# Side-chain requirements of a minibinder against a staphylococcal CHAP domain-containing protein

A tyrosine on one of the target's strands stood out in this binding site, with the end of a binder helix gathered around its ring. The target was a CHAP domain-containing protein from Staphylococcus, and the binder was a three-helix minibinder of 86 residues. All structures were computed, and every statement about binding was inferred from them without any measurement.

Target sequence: DMVIFPYTYGNGAGHVGFVVSADLNQLTIVEQNWLGGGWTEGPEQGGTGWETVAQRVHPYDPNMYFVRPNFKAAEKITWNWAGRFTANTTIKVRRSAGLKGEIVDSGSWIYANEWVDFVSITKKDGYWWIKFKYPTNPKAGYFYLAVCKITDKNEKIKNEKYWGSIDWK

Starting binder sequence: SMSLKERLENLDKEVEDLAIVAAISGFGSEKIAIKIIMLYFLVNGAVMYFFGRGKLDKKTEKKVKKLEKRYKKLMKEIDKHDEEVR

Computed backbone of the complex, before any changes:
Amino acid sequence: DMVIFPYTYGNGAGHVGFVVSADLNQLTIVEQNWLGGGWTEGPEQGGTGWETVAQRVHPYDPNMYFVRPNFKAAEKITWNWAGRFTANTTIKVRRSAGLKGEIVDSGSWIYANEWVDFVSITKKDGYWWIKFKYPTNPKAGYFYLAVCKITDKNEKIKNEKYWGSIDWK
Amino acid sequence: SMSLKERLENLDKEVEDLAIVAAISGFGSEKIAIKIIMLYFLVNGAVMYFFGRGKLDKKTEKKVKKLEKRYKKLMKEIDKHDEEVR
């Protein structure tokens, strides 16, 4: 979230911060030039306070208001796109998509030049995940692995550099 | 053989792109996301300083080198995070 401090902050100029965390009494924000101090090298150096960027704890103020970019609020995260992923490195296999997914025994991980046929893709925790079954033990159910981190500004998985290659069905 | 201005402009573009991705995905790490946002503000401040004064000196070069070093260190932390996920 962004928080906008009204005109009464920053010596009448207002102030903008990025909310990192919050609790019942206070915010932790990342901000620049909170105290209007300019550059630490002095005003004759054209200081703007850039060297005072800090993570700060800030009490709630009834005059502040919050802006949340709402482009992600109700987005679809899973697509039933299928294909074959062939790894170019060792990739951990998990029981669910995401960083909290339980990592299976290393004997069941996917190693370089091995492949899996997947039935869906999921974006979670900054990575693209595929959902698959082991062909030799399909009754064990579905497993997941990350194929790449998300770096495309439009979040198109086909524009990413994978930890392998994908042949889309 | 990039000029100091070109180095700062390139760094500004790289860090801005990284900050957009962090806002979209978070990299699954609040610690990394915070570091990216802090670097974004530091680089933005350096750009405003340079373009406001139009003067490049040794103090400015030293600060740009420090920012470039922080960017490289942060990229290594991101790579390590990717390896842990992978």
């Amino acid at each position: 979230d962004m928080v906008i401090f009204p005109y009464t902050y920053g010596n009448g100029a207002g102030h903008v911060g990025f909310v990192v965390s919050a609790d019942l009494n206070q915010l932790t924000i990342v901000e620049q030039n909170w105290l209007g101090g300019g550059w630490t090298e002095g005003p004759e150096q054209g200081g703007t306070g850039w060297e005072t960027v800090a993570q700060r704890v800030h009490p709630y103020d009834p005059n502040m208001y919050f802006v949340r970019p709402n482009f992600k609020a109700a987005e679809k995260i899973t697509w039933n796109w299928a294909g074959r992923f062939t790894a170019n490195t060792t990739i951990k296999v998990r029981r669910s998509a995401g960083l909290k997914g339980e990592i299976v025994d290393s004997g069941s991980w996917i190693y370089a030049n091995e492949w899996v046929d997947f039935v869906s893709i999921t974006k979670k925790d900054g990575y693209w995940w595929i959902k698959f079954k082991y062909p030799t033990n399909p009754k064990a159910g579905y497993f997941y692995l990350a194929v790449c981190k998300i770096t495309d500004k439009n979040e198109k998985i086909k524009n990413e550099k994978y930890w392998g290659s994908i042949d889309w069905k | 053989s990039m000029s100091l201005k070109e180095r700062l402009e390139n760094l500004d573009k790289e860090v801005e792109d990284l900050a957009i991705v962090a806002a979209i995905s978070g990299f699954g790490s609040e610690k990394i996301a915070i570091k990216i946002i802090m670097l974004y503000f530091l680089v933005n401040g350096a750009v405003m300083y340079f373009f406001g004064r139009g003067k490049l000196d040794k103090k400015t070069e030293k600060k740009v080198k420090k920012l470039e070093k922080r960017y490289k260190k942060l990229m290594k932390e991101i790579d390590k995070h990717d390896e842990e996920v992978r």

In the starting model, that tyrosine, Tyr127, met the binder's third helix. The first helix lay against target Thr151, Lys153 and Glu155, while the second crossed target Val30, Gln32 and Val53 toward Trp39. Each design made one substitution in the baseline, meaning the best design up to that point.

## The second helix and the loop before it

The first design changed binder Gly45 to Val, where the second helix grazed target Gln32, Trp39 and Trp50. Predicted affinity decreased sharply, and glycine was kept. The variant could not be placed reliably on the target. Glycine probably allowed a close approach that left no room for a branched side chain.

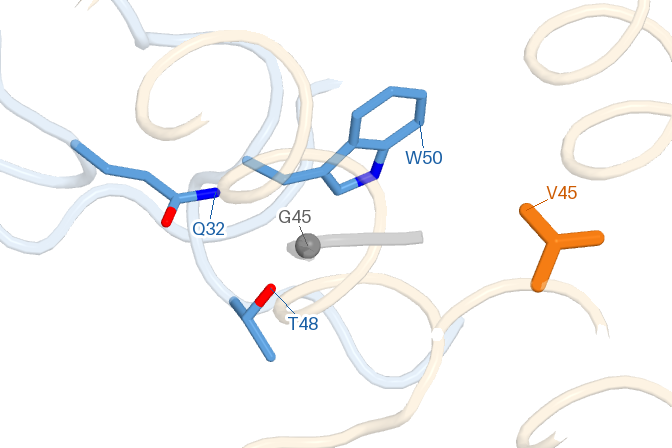
Gly45 to Val laid onto the earlier pose, with the old residue in gray, the new one in orange and target Gln32, Thr48 and Trp50 in blue. Only one of the repeated predictions is pictured each time, with dashes for its possible hydrogen bonds; the text counts only contacts that most of the models share.

Next door, Ala46 to Glu replaced a binder methyl group that lightly touched target Trp39 and Trp50. The substitution was predicted to be harmless but offered no gain, so the baseline stood. The glutamate found no stable partner, and the binder shifted, losing contacts with target Val20, Val30 and Lys153.

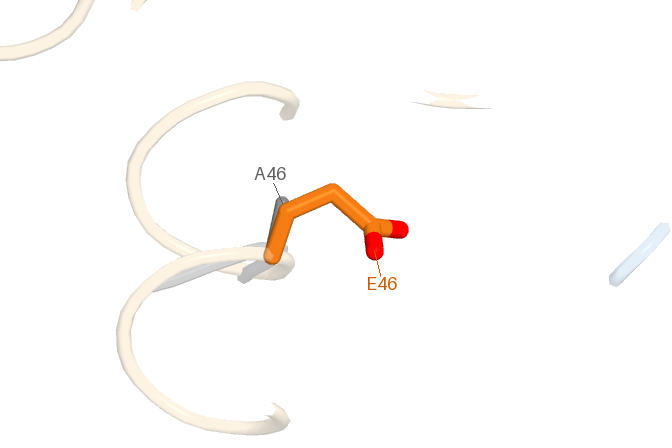
Ala46 to Glu, with the old binder laid onto the new pose and no target residue near enough to draw.

Binder Tyr49 to Trp enlarged an aromatic side chain that rested on target Trp39. The predicted effect was neutral, and tyrosine stayed. The indole lay against target Trp50 instead, while contacts with target Val20 and Val30 lapsed. One aromatic pairing may simply have replaced another.

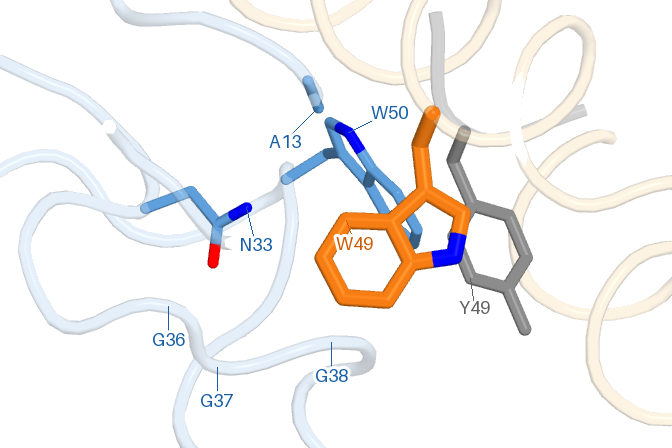
Tyr49 to Trp near target Asn33, Gly37 and Trp50, with the old binder laid onto the new pose.

Further along the helix, Arg53 to Leu removed the charge from a binder residue with no lasting target contact. Predicted affinity hardly moved, and the substitution was set aside. Leucine also lacked a partner. New contacts elsewhere with target Pro69 and Ile150 may have offset losses at target Val20 and Val30.

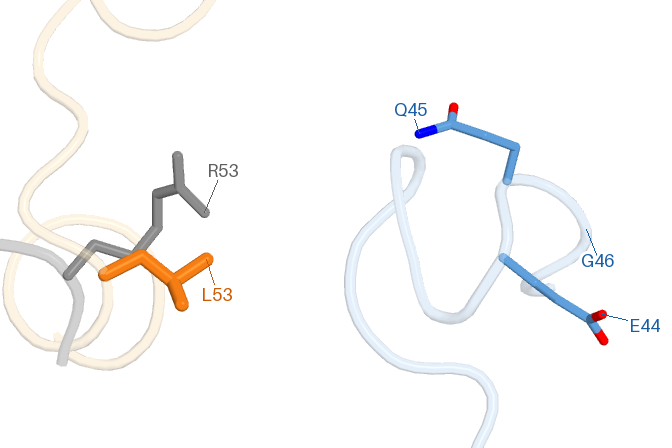
Arg53 to Leu, shown with target Glu44, Gln45 and Gly46.

In the loop between the first two helices, binder Phe27 to Tyr added a hydroxyl to a ring that leaned on target Lys149. It was expected neither to help nor to hurt, and was not adopted. The tyrosine only brushed target Asp125, Gly126, Tyr127 and Ile150, suggesting that the ring's contact with the lysine was dispensable.

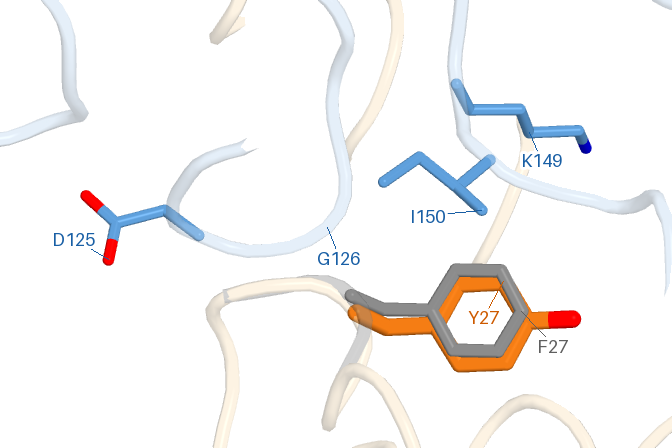
Phe27 to Tyr beside target Asp125, Gly126, Lys149 and Ile150.

Binder Ile34 to Phe put a ring where the second helix sat against target Val20 and Gln55. Predicted affinity was about the same, leaving the baseline in place. Phenylalanine made no steady contact, the pose shifted, and the backbone hydrogen bond between binder Phe41 and target Gln32 disappeared. The contacts did not explain why these losses cost so little.

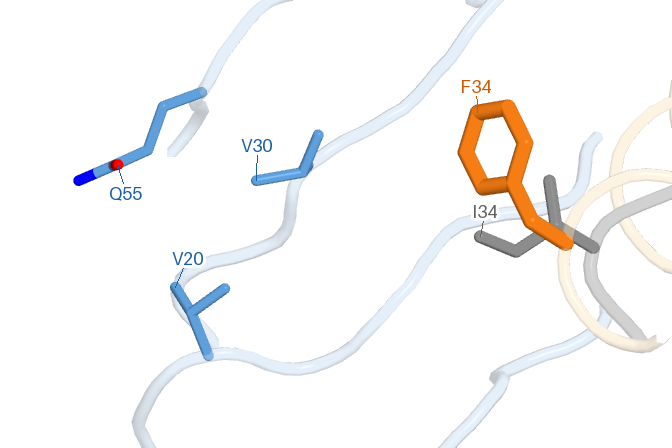
Ile34 to Phe with target Val20, Val30 and Gln55.

Binder Arg53 to Gln returned to the unengaged arginine with a neutral, polar side chain. This was predicted to be harmless, without earning a place in the baseline. Glutamine held no target residue, and binder Ile37 parted from target Val30. Since charged, aliphatic and polar residues fared alike, this position probably lay outside the working interface.

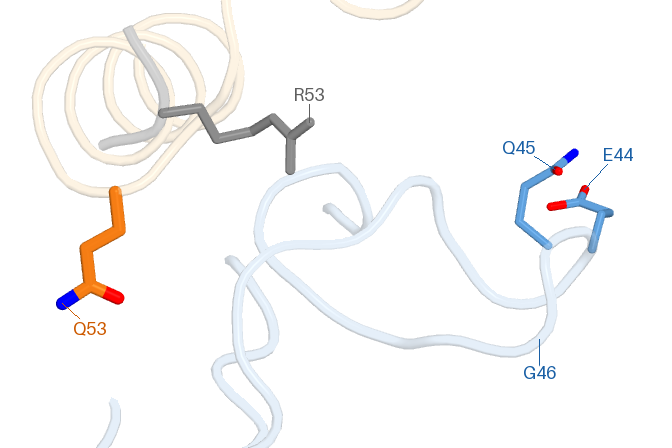
Arg53 to Gln, shown with target Glu44, Gln45 and Gly46.

Binder Ala46 to Met extended a flexible, nonpolar chain from the position that skimmed target Trp39 and Trp50. The predicted effect was negligible, and alanine was retained. Methionine did settle against Trp39, but contacts with target Val20 and Val30 were lost. With glutamate also tolerated, position 46 appeared to have room to spare.

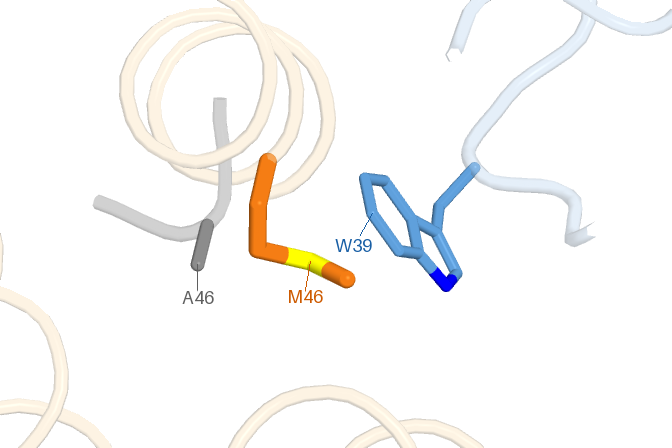
Ala46 to Met beside target Trp39.

## The C-terminal residue and the patch around target Val30

Arg86 to Ile altered the binder's last residue, which lay against target Thr89, Ile91 and Trp163 and shared a backbone-to-backbone hydrogen bond with Lys92. The substitution was predicted to be very harmful and was discarded. No dependable bound arrangement emerged. Isoleucine could in principle make the same backbone bond, so the likelier cause was the loss of arginine's reach and of its flat, charged tip, which suits a tryptophan neighbour.

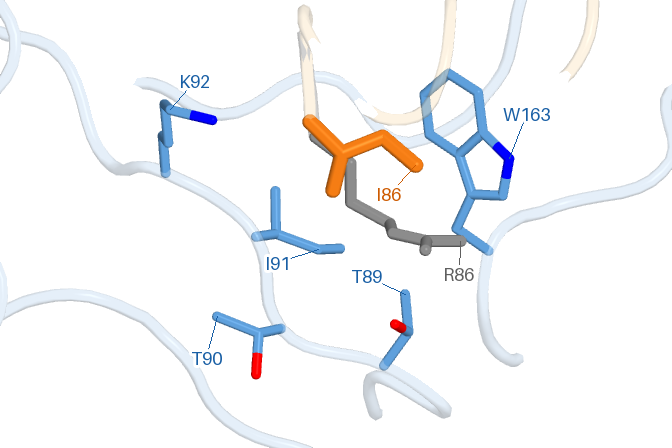
Arg86 to Ile among target Thr89, Thr90, Ile91, Lys92 and Trp163.

On the second helix, binder Ile37 to Phe enlarged a side chain that touched target Phe18 and Val30. Predicted affinity held level, and isoleucine remained. The ring kept only Val30, which gained binder Ile34 as a partner and lost Met38, while binder Glu30 formed a hydrogen bond to target Ser21. The patch seemed to accept several roughly equivalent packings.

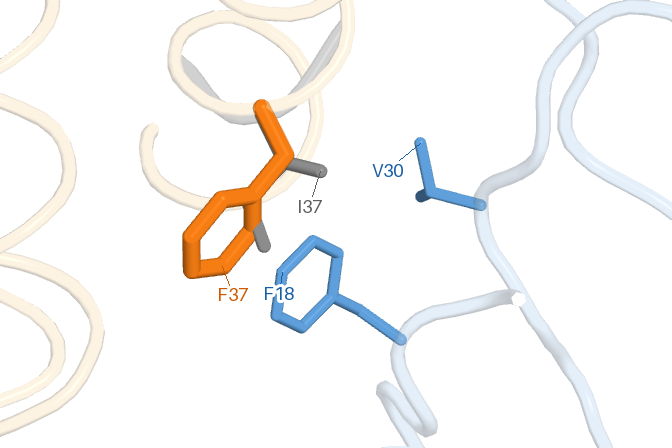
Ile37 to Phe with target Phe18 and Val30.

## The surface around target Tyr127

Binder His81 to Phe changed a third-helix residue that rested against target Tyr127. Predicted affinity increased, and this design became the baseline. Phenylalanine kept the tyrosine contact and also reached target Leu99, plausibly because a larger, nonpolar ring better suited that hydrophobic pair.

The pose also shifted. Binder Val21 met target Lys153, and binder Ser25 met target Ile150 and formed a hydrogen bond to Glu155, while the second helix gave up some contacts. Part of the benefit may therefore have arisen away from the new ring.

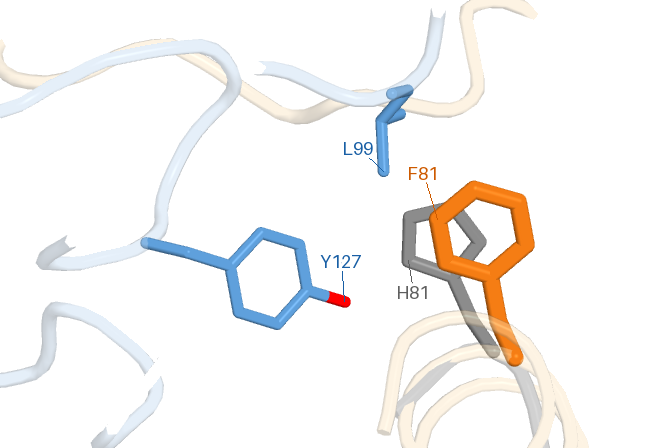
His81 to Phe beside target Leu99 and Tyr127.

With Phe81 in place, Gly26 to Glu added an acidic side chain to a binder loop position that only grazed target Gly126. The predicted effect was positive, and the substitution joined the baseline. Glutamate made just glancing contact with target Arg68, Pro69, Asp125 and Gly126. As the binder shifted, its Asp17 and Ile24 closed against target Lys153, and its Ser25 traded the bond to target Glu155 for a backbone-to-backbone bond with Gly126. A less flexible loop, or attraction to Arg68, could have been responsible.

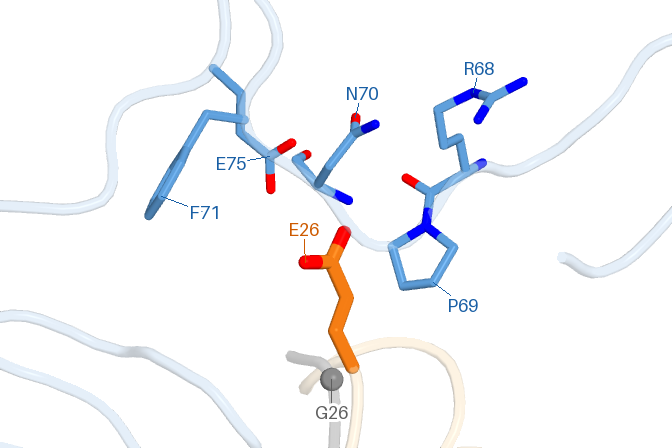
Gly26 to Glu with target Arg68, Pro69, Asn70, Phe71 and Glu75.

Binder Asp82 to Leu exchanged a carboxylate for a nonpolar group of similar shape. The aspartate had lain against target Tyr127 and Lys149, forming a hydrogen bond to the first and a salt bridge to the second. The substitution was expected to hurt severely, so aspartate stayed. The model gave no trustworthy placement for the variant, probably because leucine could supply neither polar interaction.

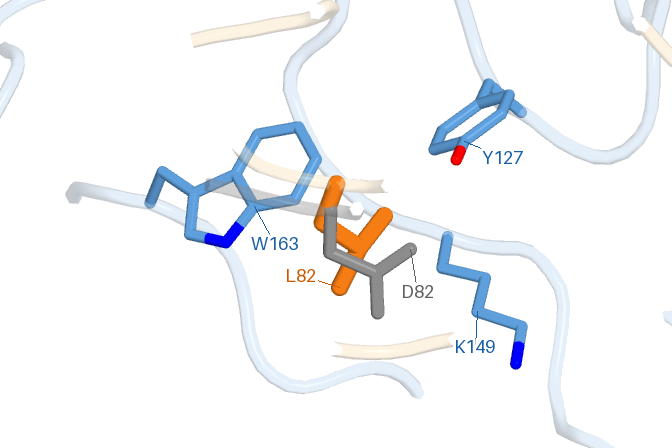
Asp82 to Leu among target Tyr127, Lys149 and Trp163.

## The first helix and contacts across the bundle

In the first helix, binder Asp12 to Glu lengthened an acidic residue that had no regular partner on the target. Predicted affinity was essentially unchanged, as was the baseline. Glutamate likewise made no stable contact, as might be expected of a conservative substitution away from the interface.

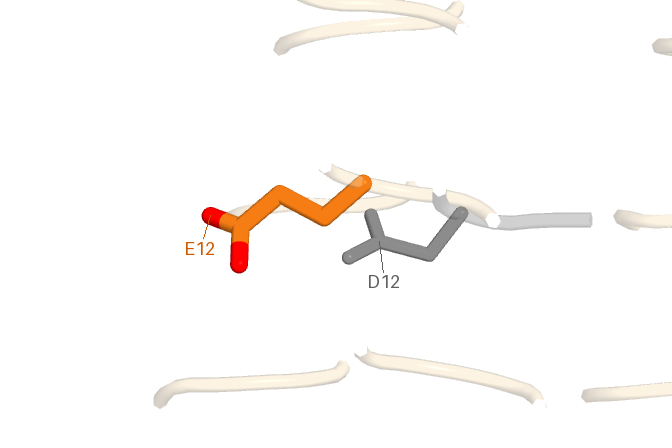
Asp12 to Glu, with no target residue close enough to draw.

Binder Glu30 to Lys reversed a charge at the start of the second helix, which in this baseline had no steady hold on the target. The reversal was predicted to be harmless and was not carried forward. Lysine remained unengaged, although binder Tyr49 lost touch with target Trp39. The sign of this charge apparently mattered little.

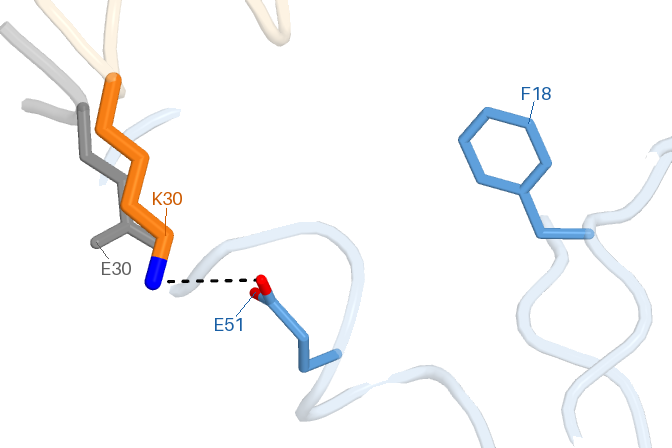
Glu30 to Lys, shown with target Phe18 and Glu51.

Binder Ser25 to Phe placed a ring at the end of the first helix, where serine touched target Ile150 and bonded through its backbone to that of Gly126. The predicted effect was strongly negative, and serine was kept. Phenylalanine still met Ile150, but the backbone bond was gone. Binder Val21 also lost target Ile150 and Lys153, and binder Ile24 lost Lys153, suggesting that the bulky ring pried the helix away.

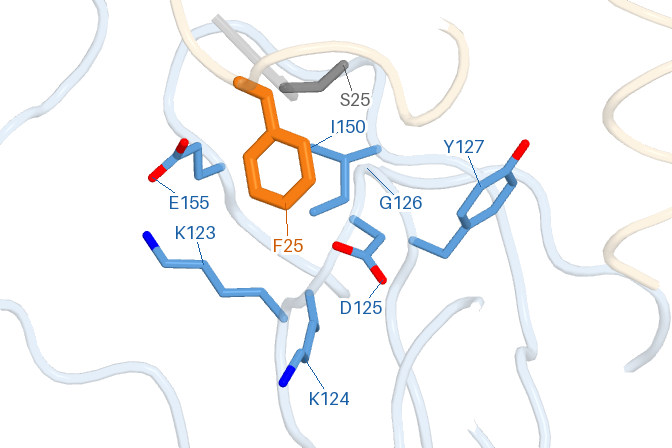
Ser25 to Phe near target Asp125, Gly126, Tyr127, Ile150 and Glu155.

On the third helix, binder Lys63 to Arg preserved the charge of a residue that formed a salt bridge with target Glu41 and lay against Trp50. It was expected to make little difference, and lysine was retained. Arginine merely brushed target Glu51. The lost salt bridge may have been worth little, as is common for ion pairs exposed to water.

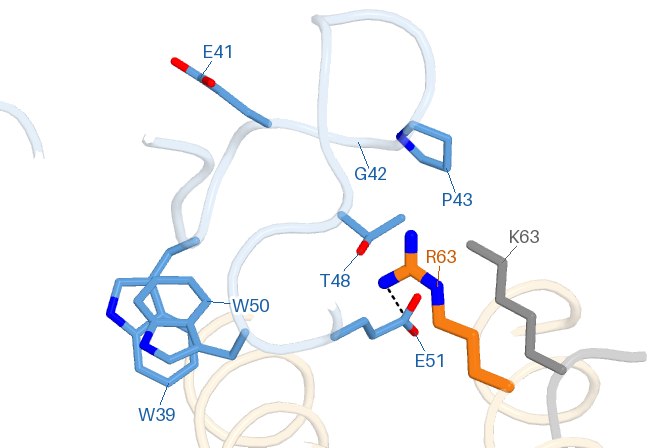
Lys63 to Arg near target Trp39, Glu41, Trp50 and Glu51.

## The interface as a whole

The best design carried His81 to Phe and Gly26 to Glu. Its predicted affinity had increased greatly over that of the starting binder, and its interface was modelled with confidence.

Final binder sequence: SMSLKERLENLDKEVEDLAIVAAISEFGSEKIAIKIIMLYFLVNGAVMYFFGRGKLDKKTEKKVKKLEKRYKKLMKEIDKFDEEVR

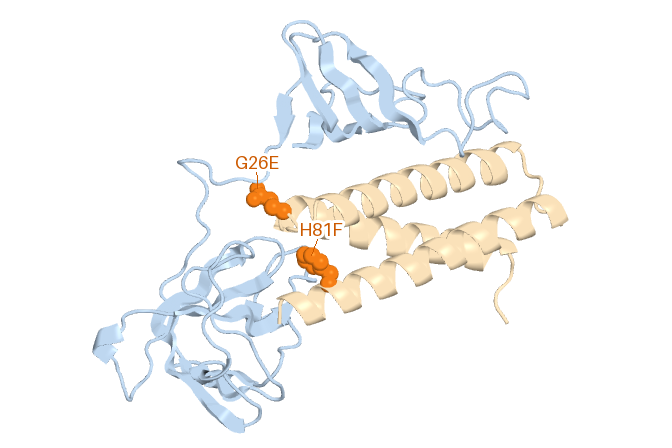
The final complex, with the target in pale blue, the binder in pale orange and the substituted Glu26 and Phe81 side chains as orange spheres.

At the binder's C-terminal end, the predictions favored a mixture of hydrophobic and polar side chains. Position 81 preferred a nonpolar ring against target Leu99 and Tyr127, position 82 an aspartate for target Tyr127 and Lys149, and position 86 an arginine beside target Trp163. Binder Val85, never varied, added packing against target Leu99, Tyr127 and Trp129.

Around the end of the first helix, they favored a small serine at position 25 and glutamate over glycine at 26. That combination went with backbone pairing to target Asp125 and Gly126, and with binder Asp17, Ile20, Val21 and Ile24 gathered around target Lys153. On the second helix, glycine was favored at 45, while the hydrophobic Met38, Phe41 and Leu42 covered target Val53 but went untested.

The substitutions to avoid, according to the predictions, were added bulk at binder positions 25 and 45 and aliphatic replacements for Asp82 and Arg86, although each warning rested on a single variant. Binder positions 12, 27, 30, 34, 37, 46, 49, 53 and 63 tolerated the residues tried, with no predicted gain in affinity.